# Shaping a minibinder against a retroviral-like aspartic protease

Our target was a retroviral-like aspartic protease family protein from a Phycisphaerae bacterium, possibly just one domain of it. The site centred on an exposed strand, with a helix and a loop nearby.

Here is the target: MGHIYADVTIRSAVGSKKAWTGRMLVDTGATDTFVPAGVLRKLGIKPVGRRGYEMADGTEHVLPFGVGVIEIHGEITGGSLVFAGEQDEPLLGVTVLESVGFWVDPRGERLIPRPPKLK

And here is the 83-residue binder we started from: LLAYLRKLNRQGFNASVIVEEEEKGGKPYLNVEVNVPFQDKNGEWVFLDRKARFSAKTSDDDITAVMRRLFERDYGRWLRRQQ

In silico complex, binder last:
């Protein structure tokens, strides 16, 4: 099973004149989306809350999160963005993927648009 | 520019860009910041970041050429310090 990456654009609000674009690792095991804190600060995204996370080494961290606008393959959603460490790889979580109407093909290692009404 | 950043990422960098549209004196500008973190031979992260301002009419190819030259200069300086 290989890694899946997506090019993602992040803004603080719809219409903002400042945008970050980079690749993010698609992590279907992650609910939330993690972005290096410096990126979020440069965009002017401020913390609005905190959430607790268990890291891979078993330690628990409480991290701030903010709200931003996330664009993937031309689809736009608002969502929570967790302030991750400056050395952390940006992670794209499942909540954002579902919001923009994509899911992961685990065998094809790619994003697939899903029908608007799956149920 | 994004094509160049993707090329860097295939080489093991983790490049990204921040673009800010700015209007000053009625004239549009683009402020471009390219961020290129990468790991050295010991696995430690190195961060090479560079900003430049362009008129909004500057082509993507010209922006790419400028940002590539700045990155290659900074990376070259870093490499020489490792020797």
């Amino acid at each position: 099973m290989g890694h899946i990456y997506a090019d993602v654009t992040i803004r603080s609000a719809v219409g903002s004149k400042k945008a970050w674009t980079g690749r993010m690792l698609v992590d279907t095991g992650a609910t939330d989306t993690f972005v290096p804190a410096g990126v979020l600060r440069k965009l002017g995204i401020k913390p609005v809350g905190r959430r607790g996370y268990e890291m891979a080494d078993g330690t628990e961290h409480v991290l701030p999160f903010g709200v931003g606008v996330i664009e993937i393959h031309g689809e736009i959603t608002g969502g929570s963005l967790v302030f991750a460490g400056e050395q952390d790889e940006p992670l794209l979580g499942v909540t954002v993927l579902e919001s923009v109407g994509f899911w992961v093909d685990p065998r094809g290692e790619r994003l697939i648009p899903r029908p608007p009404k799956l149920k | 520019l994004l094509a160049y950043l993707r090329k860097l990422n295939r080489q093991g960098f983790n490049a990204s860009v921040i673009v800010e549209e700015e209007e000053k004196g009625g004239k549009p500008y683009l402020n471009v910041e390219v961020n290129v973190p990468f790991q050295d031979k010991n696995g430690e992260w190195v961060f090479l970041d560079r900003k430049a301002r362009f008129s909004a009419k500057t082509s993507d190819d010209d922006i790419t050429a400028v940002m590539r030259r700045l990155f290659e200069r900074d990376y070259g300086r870093w490499l020489r310090r490792q020797q």

Every structure and binding outcome here was computed, and no affinity was measured.

At the start, the binder's first strand paired with the target's: binder V17, V19 and E21 made backbone hydrogen bonds to target T21, A19 and K17, respectively. Salt bridges joined binder R6 to target D7 and binder E33 to target K42. Each candidate carried replacements in the binder and was compared with the parent sequence, the best design up to that point.

## 1. S16→G

Binder S16, on the pairing strand, hydrogen-bonded to target W20 and rested against it. With S16→G, predicted binding worsened, so the parent sequence stayed.

Glycine only grazed target W20, T21 and G22, although binder F13 gained a backbone hydrogen bond to target R23. Losing the serine's contacts probably mattered, and glycine's flexibility may also have loosened the strand.

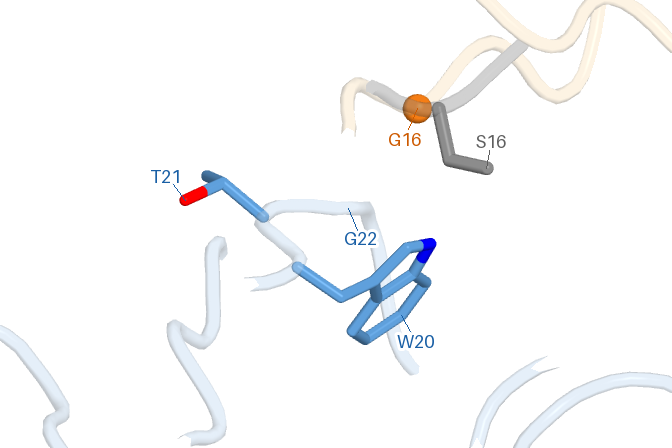
S16→G beside target W20, T21 and G22, with the old side chain in gray, the new in orange and target residues in blue. Dashes in these pictures mark polar contacts in a single prediction; some don't hold up in repeat predictions, and the text doesn't count them.

## 2. F47→Y

On the binder's third strand, F47 just brushed target Q87. F47→Y gave a better predicted binder and became the parent sequence.

Tyrosine lightly touched target E86 as well as Q87. Its hydroxyl may suit that polar loop, but such faint contacts hardly explain the gain.

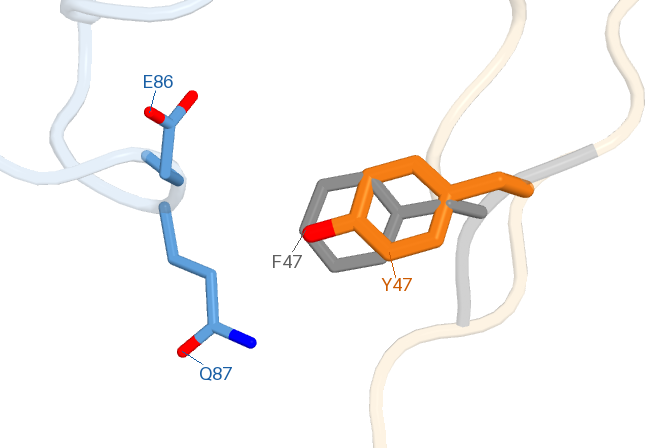
F47→Y with target E86 and Q87.

## 3. I18→F

Back on the pairing strand, binder I18 lay against target K18, W20 and K42. Probably, I18→F left the binder holding the target about as tightly, by prediction, and it was not adopted.

The ring kept target W20 and K42 and reached L43, but lost K18. Elsewhere, binder Y47 gained a hydrogen bond to target Q87, while binder L2 slipped off target T21. Gains and losses may have cancelled.

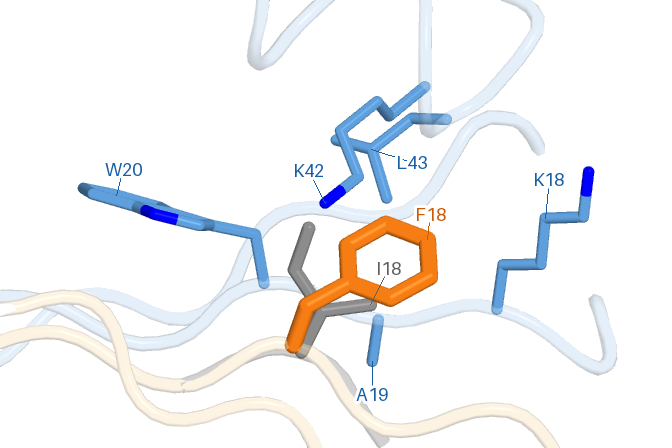
I18→F among target K18, A19, W20, K42 and L43.

## 4. E20→Y

Binder E20, farther along that strand, leaned on target K18. The E20→Y variant was dropped, with far worse predicted binding.

It had no reliable docked arrangement, so there were no new contacts to inspect. One plausible cause was the loss of a negative charge beside the target's lysines.

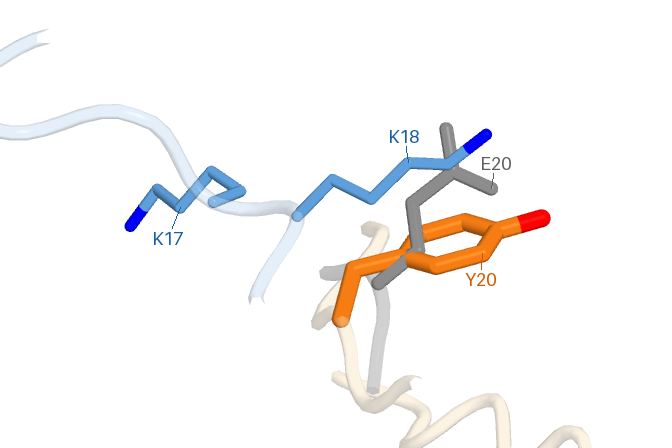
E20→Y near target K17 and K18.

## 5. S16→G

This replacement returned in the parent sequence carrying Y47, where binder S16 still nestled against target W20 and hydrogen-bonded to it. The variant showed reduced predicted binding and was set aside.

Again, glycine barely reached target W20, T21 and G22. The same result in both backgrounds strengthened the case for serine's small polar side chain.

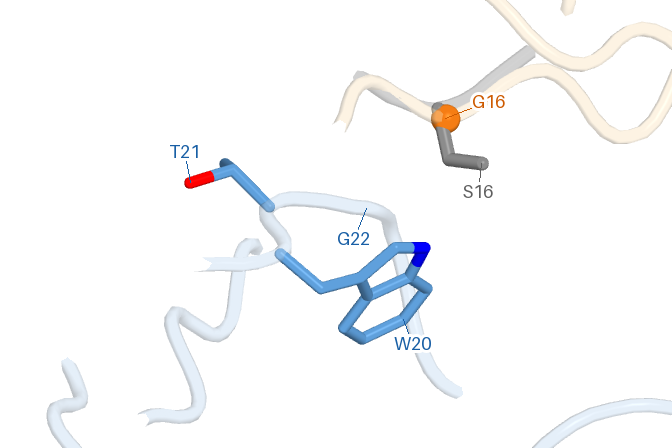
S16→G alongside target W20, T21 and G22.

## 6. E21→D + M67→F

Binder E21 lay against target K17 and made a backbone hydrogen bond to it, while M67, in the binder's second helix, had no lasting target contact. Predicted binding with E21→D + M67→F held about level, and the parent sequence stayed.

Aspartate preserved the charge and the K17 contacts, F67 stayed out of the interface, and binder Y47 gained a hydrogen bond to target Q87. Backbone pairing can tolerate a shorter side chain, though neither replacement was tested alone.

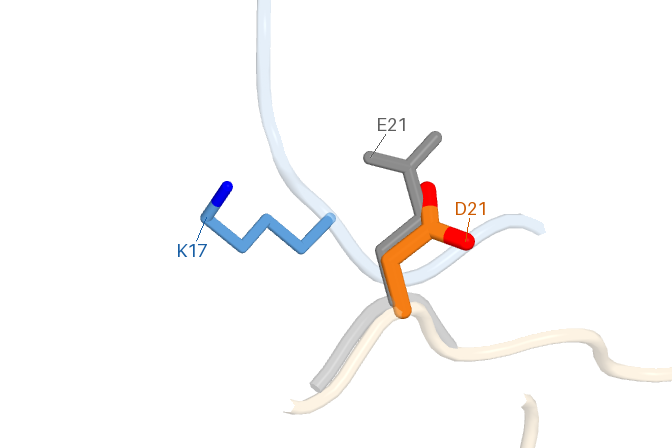
E21→D next to target K17.

## 7. F13→H

F13, in the binder loop before the pairing strand, skimmed target R23. F13→H yielded a worse predicted binder and was not kept.

Histidine touched R23 just as faintly, and binder Y47 settled against target Q87. The contacts did not explain the loss; perhaps the more hydrophobic phenylalanine supported the binder's own loop.

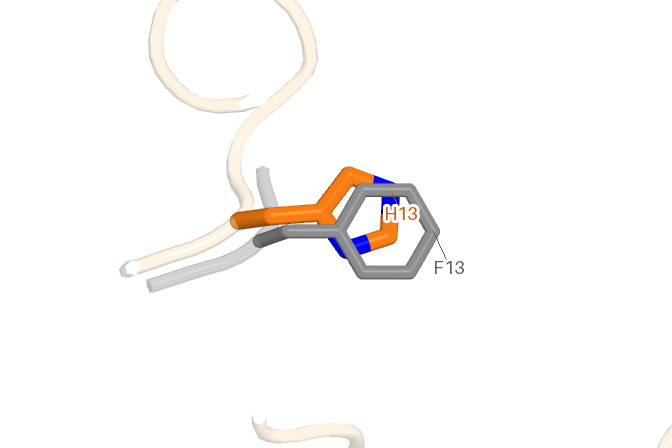
F13→H, with no target residue close enough to be drawn.

## 8. N9→Q

In the binder's first helix, N9 rested on target R23. By prediction, N9→Q probably left the binder gripping less tightly, so asparagine stayed.

Glutamine still met R23, and binder Y47 gained a hydrogen bond to target Q87, so no lost contact accounted for the result. The longer, more flexible amide may simply have fitted less well.

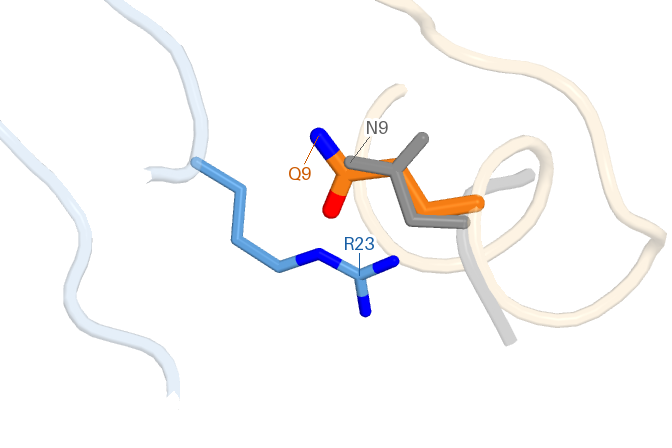
N9→Q against target R23.

## 9. N14→I + D49→Y

Binder N14, at the start of the pairing strand, grazed target R23 and P90, and D49, on the binder's third strand, grazed target K42. The N14→I + D49→Y variant was rejected, as its predicted binding was far worse.

The complex could not be modelled with confidence. Both replacements put more hydrophobic groups near charged target residues, and D49→Y removed a negative charge near K42. Either or both could have been responsible.

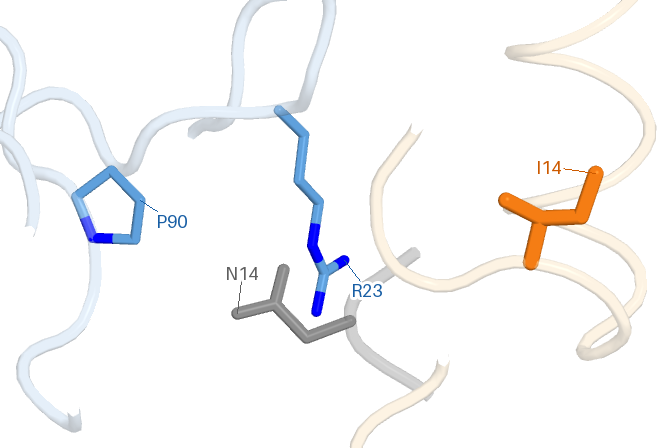
N14→I near target R23 and P90, with the variant laid onto the earlier design's pose.

## 10. E33→K

On the binder's second strand, E33 formed a salt bridge with K42 of the target helix. The E33→K variant showed weaker predicted binding and was discarded.

The new lysine sat close to K42, positive beside positive. Turning an attraction into a repulsion was the likely cost.

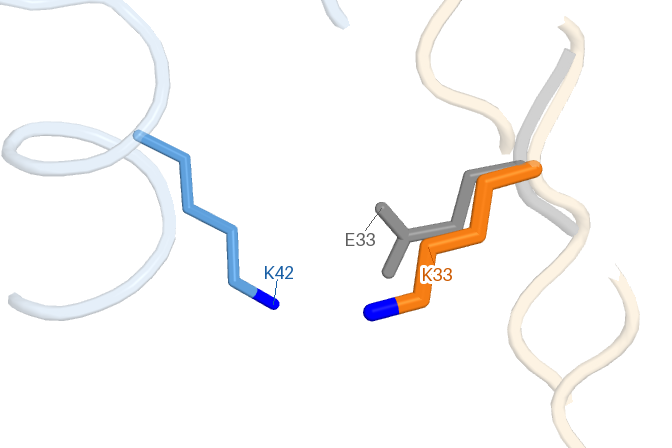
E33→K facing target K42.

## 11. N14→R + P37→A

Binder N14 had only glancing contact with target R23 and P90, and P37, on the binder's second strand, had no steady contact with the target. Predicted binding with N14→R + P37→A improved, and both entered the parent sequence.

Arginine hydrogen-bonded to the backbone of target Q87 and lay along E89, while A37 remained out of contact. A long, positive side chain plausibly suited this acidic loop. But replacing proline could also have helped the binder's strand, so we could not divide the credit.

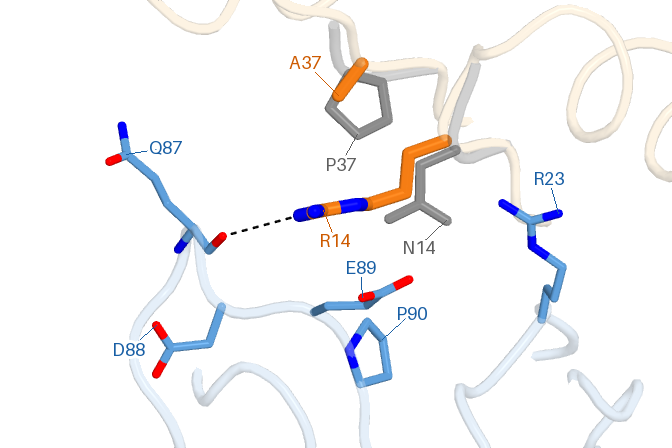
N14→R + P37→A, with target R23, Q87, D88, E89 and P90.

## 12. I18→F

Now this replacement met a parent sequence carrying R14, A37 and Y47. Binder I18 had been sitting against target K18, W20 and K42. I18→F produced a better predicted binder and was carried forward.

This time the ring kept those neighbours and added V39 and L43 of the target helix, apparently filling the hydrophobic patch between strand and helix more completely. Compare candidate 3, where the same replacement made little difference: its value seemed to depend on the surrounding sequence.

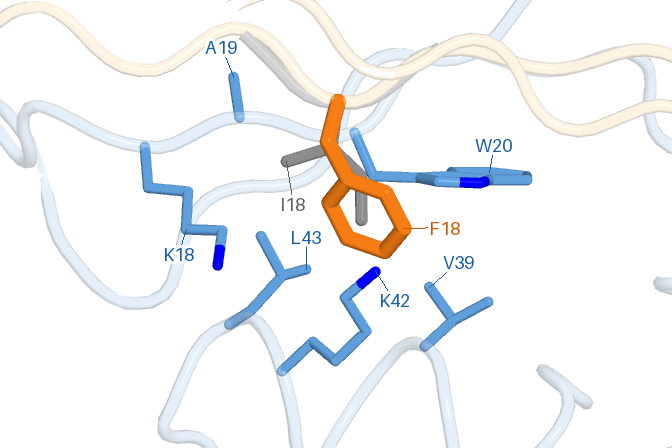
I18→F among target K18, A19, W20, V39, K42 and L43.

## 13. V17→T + E20→M

Binder V17 lay against target T21 and paired with its backbone, while binder E20 rested on target K18. Probably, V17→T + E20→M left the binder less tightly attached, according to the prediction, and we kept neither.

Both new residues retained those contacts, but binder F18 lost touch with target K18. Removing the charge at position 20 may have hurt again, although the more polar threonine could have contributed.

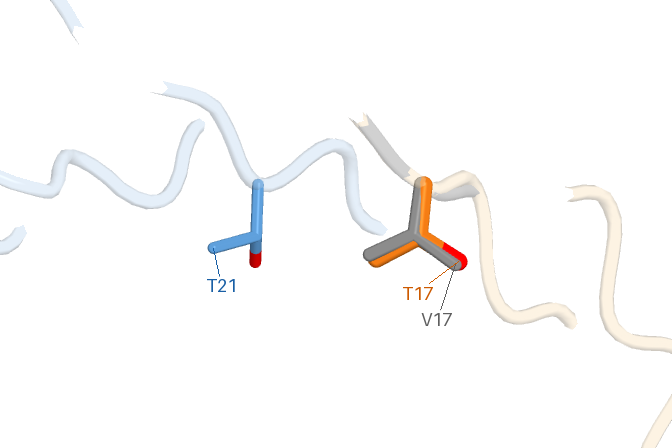
V17→T beside target T21.

## 14. F18→L

Binder F18 was tucked against target K18, W20, V39, K42 and L43. The F18→L variant was dropped for weaker predicted binding.

Leucine kept target W20, K42 and L43 but no longer reached K18 or V39. Like isoleucine in this background, it was hydrophobic but apparently too small to span the patch.

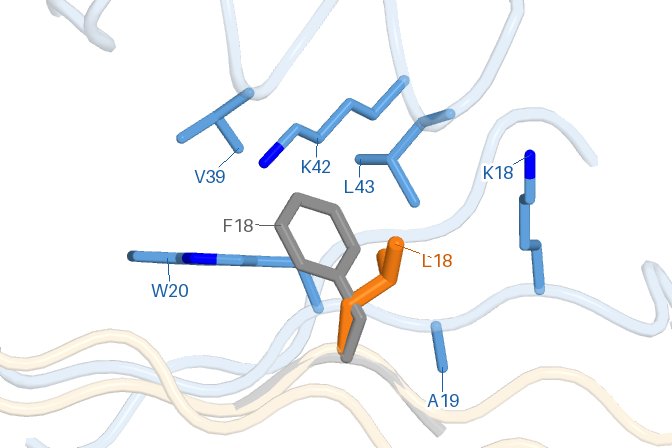
F18→L among target K18, A19, W20, V39, K42 and L43.

## 15. A15→V

Binder A15, on the pairing strand, lightly touched target G22 and R23. The A15→V variant showed greatly reduced predicted binding and was not retained.

No dependable binding pose emerged. Valine's branched side chain may have crowded the strand pairing or the binder's own core, but that remained a guess.

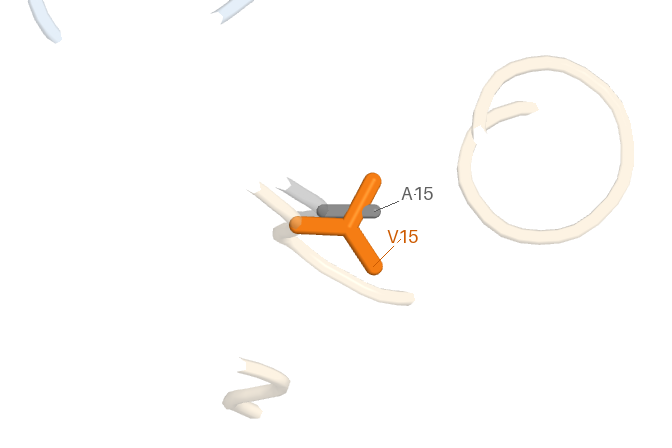
A15→V, with no target residue near enough to be drawn.

## 16. E20→I

Binder E20 still leaned on target K18. With E20→I, predicted binding worsened sharply, and the parent sequence stood.

Isoleucine also touched K18, but binder F18 lost its contact with that lysine, a small change for so large a drop. Tyrosine, methionine and isoleucine all lacked glutamate's charge, suggesting that electrostatic attraction mattered, even though no salt bridge was seen at this position.

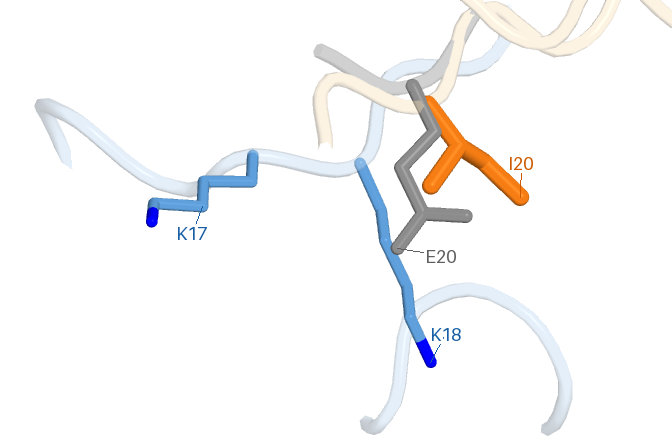
E20→I near target K17 and K18.

## What this target wanted

The best design was candidate 12, combining N14→R + I18→F + P37→A + F47→Y. Its predicted binding was far better than the starting design's, and its interface was modelled with confidence.

Here is its sequence: LLAYLRKLNRQGFRASVFVEEEEKGGKPYLNVEVNVAFQDKNGEWVYLDRKARFSAKTSDDDITAVMRRLFERDYGRWLRRQQ

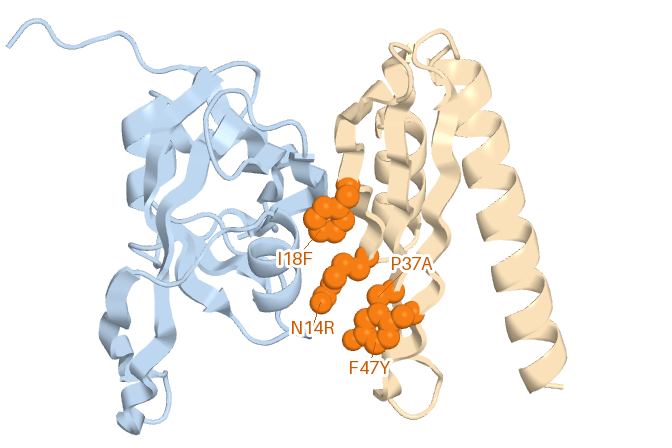
The whole final complex, with the target in pale blue, the binder in pale orange and side chains that differ from the start as orange spheres.

The predictions favored a binder built around strand pairing, with its V17, V19 and E21 bonded to the target backbone. Along that strand, they favored small alanine at 15, hydrogen-bonding serine at 16 beside target W20, and, in the improved background, an aromatic ring at 18 reaching target W20, V39 and L43.

Around this core, they favored complementary charges: binder E20 by target K18, E33 by target K42, and R14 toward the target's acidic loop, though R14 was adopted only together with A37. Tyrosine was preferred at binder position 47, for unclear reasons. Binder E21 and R6 also formed salt bridges to target K17 and D7, and binder L2, N9 and W45 rested on target T21, R23 and Q87.

The predictions argued against uncharged, hydrophobic residues at binder position 20, valine at 15, glycine at 16, leucine at 18 and a positive charge at 33. They also disfavored glutamine at 9, histidine at 13, and isoleucine at 14 combined with tyrosine at 49.